# Side-chain substitutions in a minibinder against cob(I)alamin adenosyltransferase

The surface covered by the binder is made of helices and loops, with exposed hydrophobic side chains in some places and charged groups in others. It belongs to a cob(I)alamin adenosyltransferase (ATP-dependent cobinamide adenosyltransferase) from Oscillospiraceae.

Target sequence: MEKAKVHIYCGDGKGKTTAAIGLSVRSCGRGWPVVLSQFLKGSTSGELNVLRTLPDYHYIPAPTTTCKFIFQMTEQEKADYGRQVRRHFADTVEAVEKYHAKLLVLDEVLDAVAMGMLSDEELADFLRNRPADLEVVMTGRAPTPCTDPLADYITRMQKVRHPFDKGLNARQGVEF

Starting sequence of the 64-residue binder: SSLRRSAEEARRIMERMPSLTEKERVLLEVAREYLEEGGFTPQMEAELAYASEKFLDEYYARNQ

Initially, binder helices 2 and 3 lie against the target's Phe69 and Phe71. Helix 3 continues past the target's Met115, Glu108 and Arg141, while helix 1 reaches His162 and Phe164. All structures and effects on binding described here come from computation rather than experiment. Each variant is built on, and compared with, the template, meaning the best design up to that point.

## Glu47→Val

With Glu47→Val in binder helix 3, computed binding goes down sharply. Glu47 lies against the target's Phe69, Ile70 and Met115 and hydrogen-bonds to the backbone of Ile70 and Phe71. The variant cannot be placed reliably on the target, probably because valine has neither the reach nor the carboxylate for these bonds.

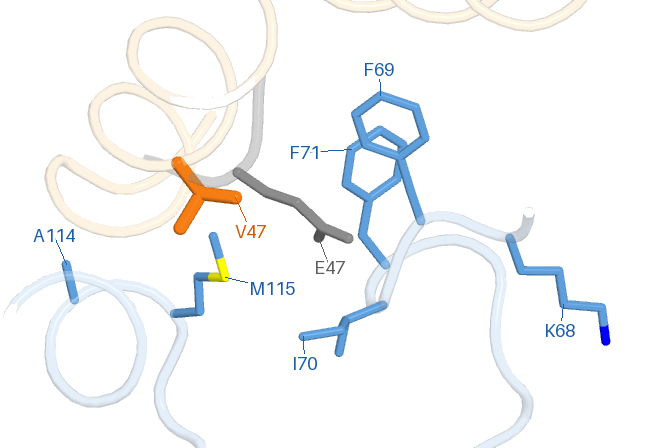
Glu47→Val overlaid on the template's pose near target Phe69, Ile70, Phe71 and Met115, with the old side chain gray, the new one orange and target residues blue. Here and below, any dashes link polar atoms that lie close in one sampled model; only those that persist from model to model count as bonds in the text.

## Met44→Leu

Met44→Leu, also in helix 3, ranks higher and becomes the template. Both side chains touch the target's Phe71, but the less flexible leucine may seat the helices better. Binder Lys23 now meets target Phe69 and binder Val26 reaches Phe71 and Gln72, while binder Glu22 leaves Cys67 and binder Val30 leaves Phe69.

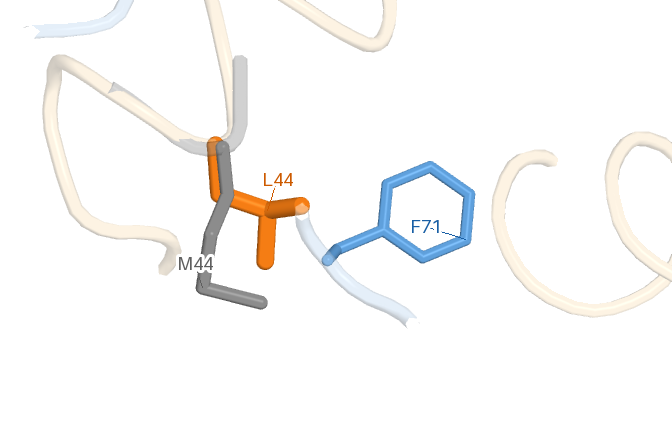
Met44→Leu beside target Phe71.

## Lys23→Phe

The modelled interaction gets weaker with Lys23→Phe in helix 2. Old and new residues both rest on the target's Phe69, so the contacts do not explain the loss. A flexible lysine chain may simply fit this ring better than a second rigid ring does.

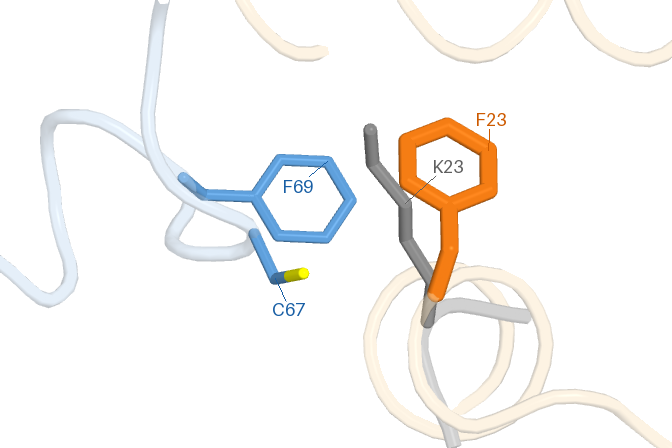
Lys23→Phe with target Cys67 and Phe69.

## Arg12→Glu + Leu27→Tyr

Arg12→Glu + Leu27→Tyr, in helices 1 and 2 respectively, leaves the ranking essentially unchanged, and the template is retained. Binder position 12 shifts from the target's Gln172 to Phe164, position 27 stays on Phe69, and binder Arg5 gains a salt bridge to target Asp165. The substitutions could each be neutral or could offset one another.

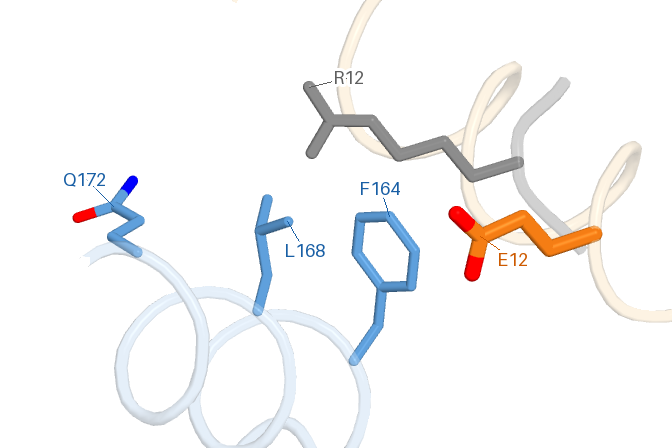
Arg12→Glu with target Phe164, Leu168 and Gln172.

## Ser6→Asp + Arg12→Thr

Ser6→Asp + Arg12→Thr, both in helix 1, is expected to enhance affinity and is carried forward. Ser6 has no stable partner, whereas Asp6 forms salt bridges with the target's Arg141 and Lys159. Thr12 lies on target Phe164 instead of Gln172. Binder Ser2 also settles against target Asp12, and binder Tyr60 leaves Phe164. An acid suits the basic pair, but this variant alone cannot apportion the gain.

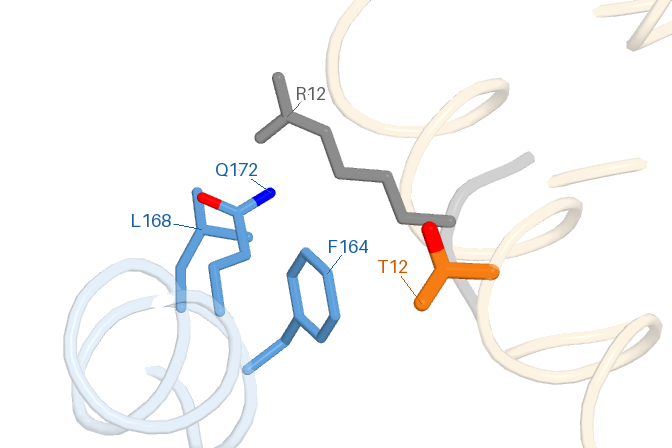
Arg12→Thr with target Phe164, Leu168 and Gln172.

## Asp6→Ala

Asp6→Ala ranks lower. Alanine loses the salt bridges to the target's Arg141 and Lys159, and those from binder Glu53 to Lys16 and binder Asp57 to Lys14 also disappear. A new hydrogen bond from binder Glu9 to target His162 does not compensate. Because only position 6 changes, the result supports a contribution from the aspartate itself, and it stays.

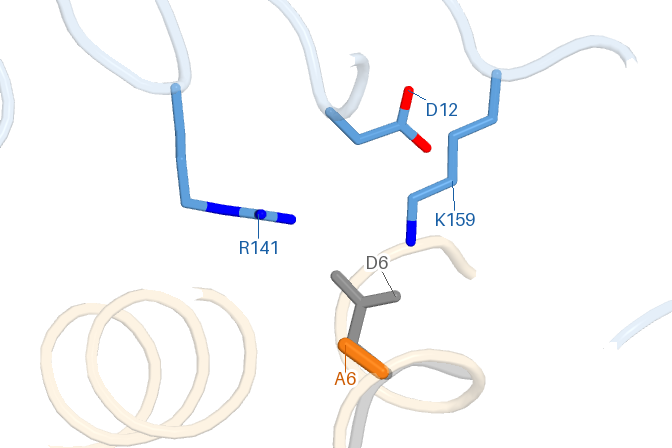
Asp6→Ala with target Asp12, Arg141 and Lys159.

## Gln43→Ala

Computed binding holds roughly steady with Gln43→Ala in helix 3, and the substitution is not adopted. Alanine still touches the target's Met115, and binder Glu9 again hydrogen-bonds to His162. The amide of glutamine therefore seems to add little beside this nonpolar residue.

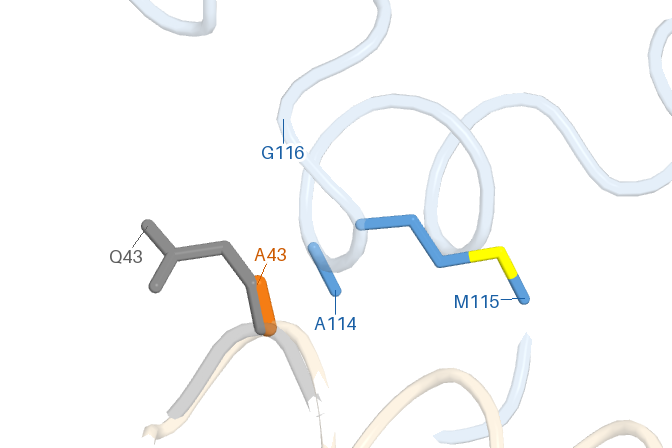
Gln43→Ala with target Ala114, Met115 and Gly116.

## Arg16→Asn + Ala49→Tyr

Arg16→Asn + Ala49→Tyr is expected to reduce affinity greatly. Binder position 16, in helix 1, has no lasting target contact before or after. In helix 3, Tyr49 lies against the target's Arg141 as alanine does, but Arg141 loses its salt bridges to binder Asp6 and Glu53. Glu53 also trades target Lys16 for Lys159. The bulky ring plausibly disturbs this charged network, although a contribution from Asn16 cannot be excluded.

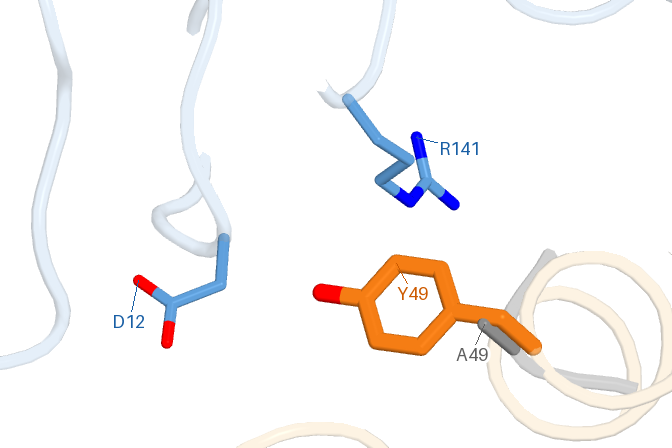
Ala49→Tyr with target Asp12 and Arg141.

## Ala46→Val

Ala46→Val in helix 3 ranks far lower. Alanine sits against the target's Ala114, and valine extends that contact to Met115. Added contact is thus no guarantee of improvement: the branched side chain may crowd a close approach, and valine is also less favorable in a helix.

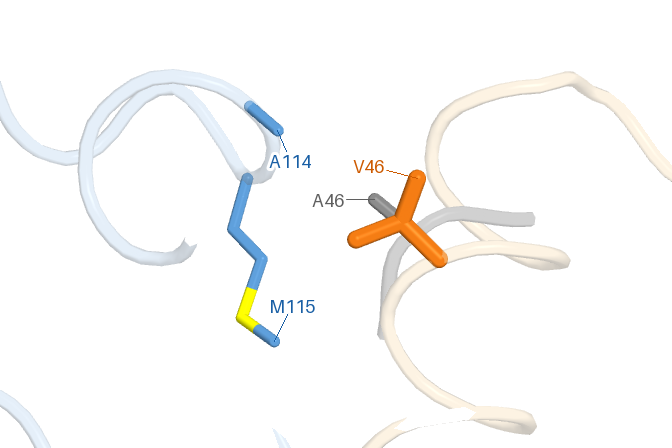
Ala46→Val with target Ala114 and Met115.

## Arg16→Leu + Val26→Ile

The modelled interaction becomes much weaker with Arg16→Leu + Val26→Ile, and no dependable binding pose emerges. In the template, Arg16 has no regular target partner, while Val26 in helix 2 fits against the target's Phe69, Phe71 and Gln72. Isoleucine might overfill that space, or losing the arginine might unsettle the binder itself; the effects cannot be separated.

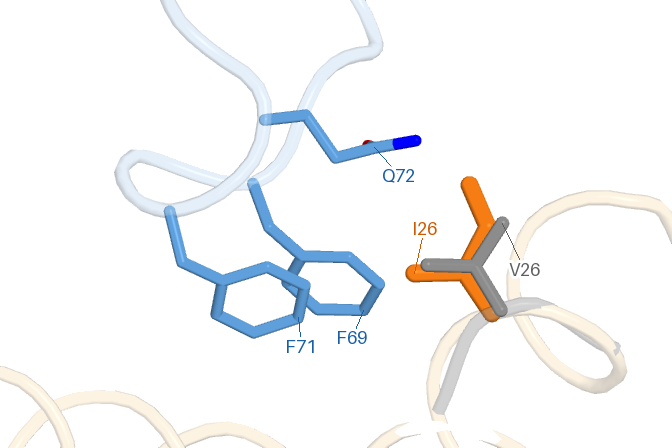
Val26→Ile overlaid on the template's pose near target Phe69, Phe71 and Gln72.

## Glu9→Phe

Glu9→Phe in helix 1 sends computed binding steeply down. The template's glutamate rests on the target's Phe164, whereas the variant's position on the target is uncertain. With target His162 and Asp165 nearby, a side chain with no polar group may be a poor match, though no reliable contacts are available to confirm this.

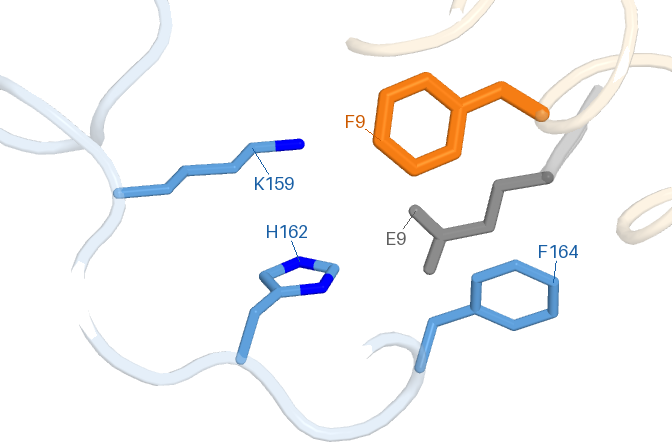
Glu9→Phe overlaid on the template's pose near target Lys159, His162 and Phe164.

## Glu47→Tyr

Glu47→Tyr ranks much lower. The glutamate lies among the target's Phe69, Ile70, Phe71 and Met115, bonded to the backbone, and with tyrosine the model finds no convincing arrangement. A hydroxyl on a large ring apparently cannot replace the carboxylate, even in aromatic surroundings.

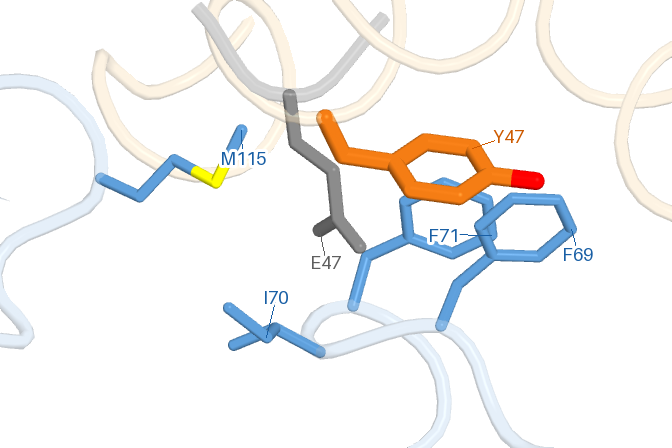
Glu47→Tyr overlaid on the template's pose near target Phe69, Ile70, Phe71 and Met115.

## Ala51→Trp

Ala51→Trp in helix 3 ranks about level with the template and is not kept. Tryptophan, like alanine, touches the target's Phe69, but binder Leu27 loses its contact with that ring, so the indole may replace packing more than add to it. Elsewhere, binder Glu9 gains a hydrogen bond to target His162 and binder Asp57 loses its salt bridge to Lys14.

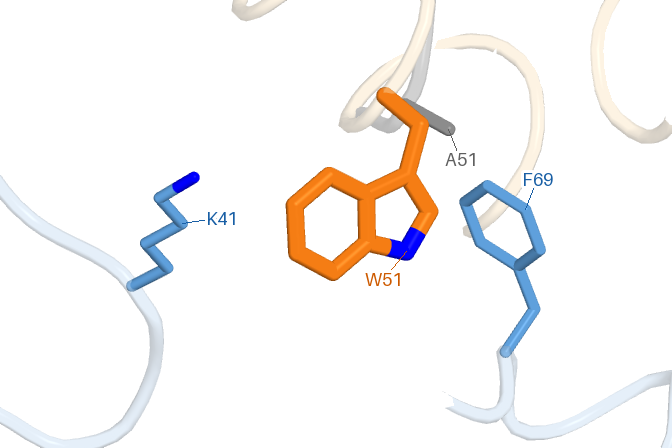
Ala51→Trp with target Lys41 and Phe69.

## Arg16→Phe + Lys54→Arg

Computed binding goes down with Arg16→Phe + Lys54→Arg. Phe16 finds a contact with the target's Arg171, and binder Ile13 and Tyr60 gain contact with Phe164. In helix 3, however, the salt bridge from Lys54 to target Glu108 is lost, and Arg54 lies against the like-charged target Lys41. That exchange is a plausible cause, but Phe16 may share responsibility.

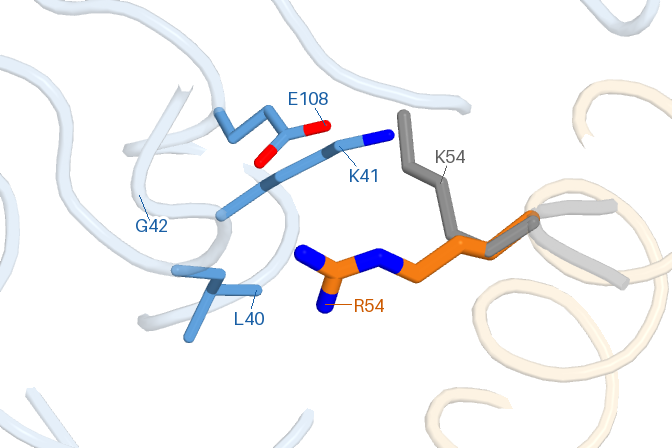
Lys54→Arg with target Leu40, Lys41, Gly42 and Glu108.

## Glu47→Lys

A large reduction in affinity is expected from Glu47→Lys, which leaves the complex without a well-defined pose. Lysine is long enough, but its ammonium group cannot accept hydrogen bonds from the backbone of the target's Ile70 and Phe71. Together with valine and tyrosine, it suggests that this site needs an acceptor of the right reach and shape.

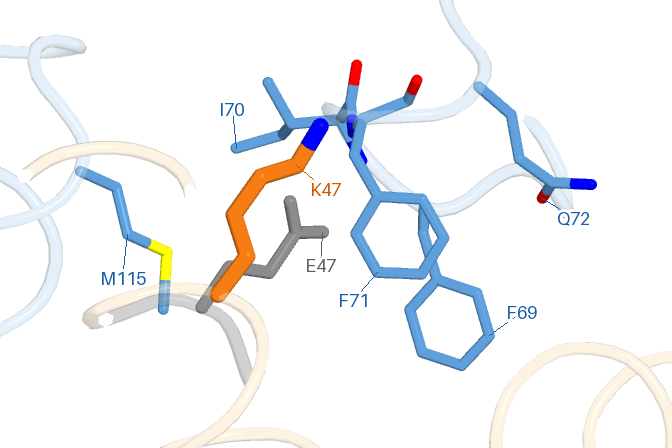
Glu47→Lys overlaid on the template's pose near target Phe69, Ile70, Phe71, Gln72 and Met115.

## Ala51→Gln

With Ala51→Gln, the modelled interaction is about as strong as before, and alanine is retained. Glutamine keeps the contact with the target's Phe69, and binder Glu9 gains the hydrogen bond to His162. Since small, aromatic and polar residues fare alike, position 51 appears to have spare room.

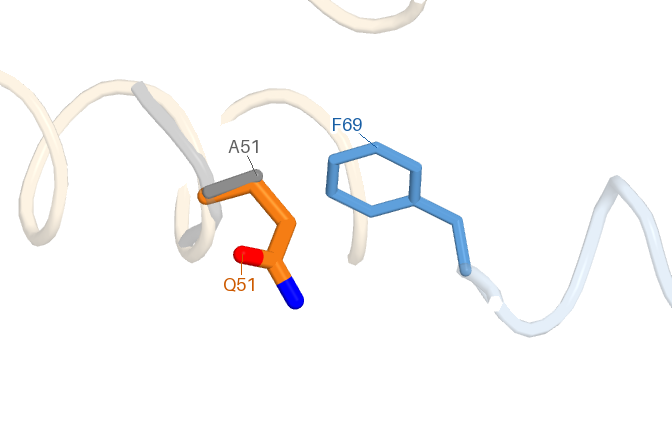
Ala51→Gln beside target Phe69.

## Glu9→Tyr

Glu9→Tyr ranks higher and becomes the template. Where glutamate touches only the target's Phe164, tyrosine lies against His162, Phe164 and Asp165 and hydrogen-bonds to Asp165. Binder Ile13 and Tyr60 also gain contact with Phe164, although binder Asp57 loses its salt bridge to target Lys14. Phenylalanine differs only by the hydroxyl, which suggests that a ring helps here when it carries a polar tip.

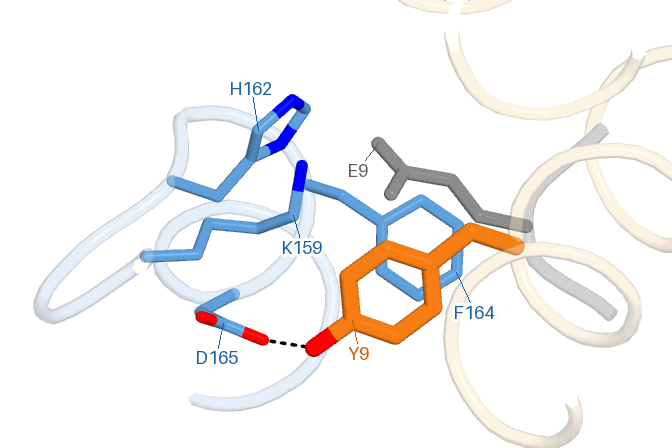
Glu9→Tyr with target Lys159, His162, Phe164 and Asp165.

## Lys23→Ala

Lys23→Ala makes the modelled interaction far weaker. The lysine lies on the target's Phe69, and without it the binder cannot be positioned with confidence. As phenylalanine also ranks below lysine, the ring may favor a long, flexible partner, perhaps with a positive charge near its face.

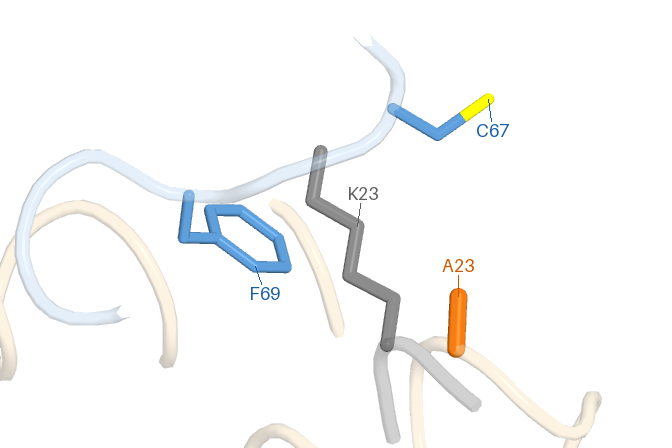
Lys23→Ala with target Cys67 and Phe69.

## The resulting design and the target's preferences

The best design carries Ser6→Asp + Glu9→Tyr + Arg12→Thr + Met44→Leu. It ranks far above the starting binder, and its interface is predicted with confidence.

Final sequence: SSLRRDAEYARTIMERMPSLTEKERVLLEVAREYLEEGGFTPQLEAELAYASEKFLDEYYARNQ

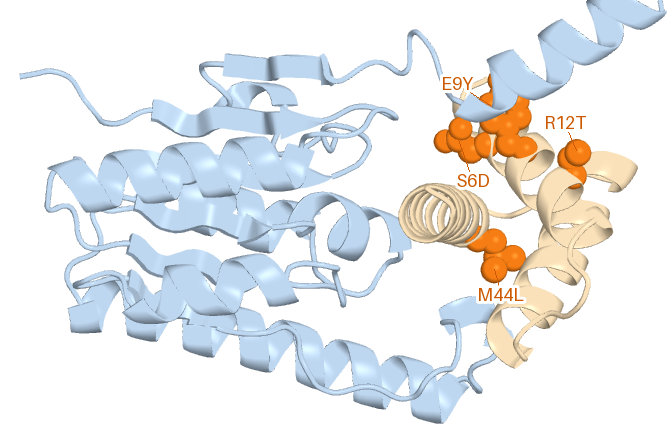
The whole final complex, with the target pale blue, the binder pale orange and side chains that differ from the start as orange spheres.

Around the target's Phe69, Ile70 and Phe71, the predictions favor a glutamate at binder position 47 to bond with the backbone, supported by lysine at 23 and leucine at 44. Binder Val26, Leu27 and Val30 complete the packing. Nearby, binder Tyr50 lies on the target's Leu40, Asp111 and Met115 and hydrogen-bonds to Glu108 and the Lys41 backbone, though its importance is untested.

At the charged surface, the models favor an acid at binder position 6 facing the target's Arg141 and Lys159. They also pair binder Glu53 with Lys16 and Arg141, and binder Lys54 with Glu108. Against the target's His162, Phe164 and Asp165, they prefer tyrosine at position 9, which both packs and donates a hydrogen bond.

The predictions disfavor valine, tyrosine or lysine at binder position 47, alanine or phenylalanine at 23, alanine at 6, phenylalanine at 9 and valine at 46. Tyr49, Ile26 and Arg54 also warrant caution, but each appears only alongside a replacement of Arg16, which may itself be costly. Positions 43 and 51 tolerate the substitutions tried, with no predicted gain.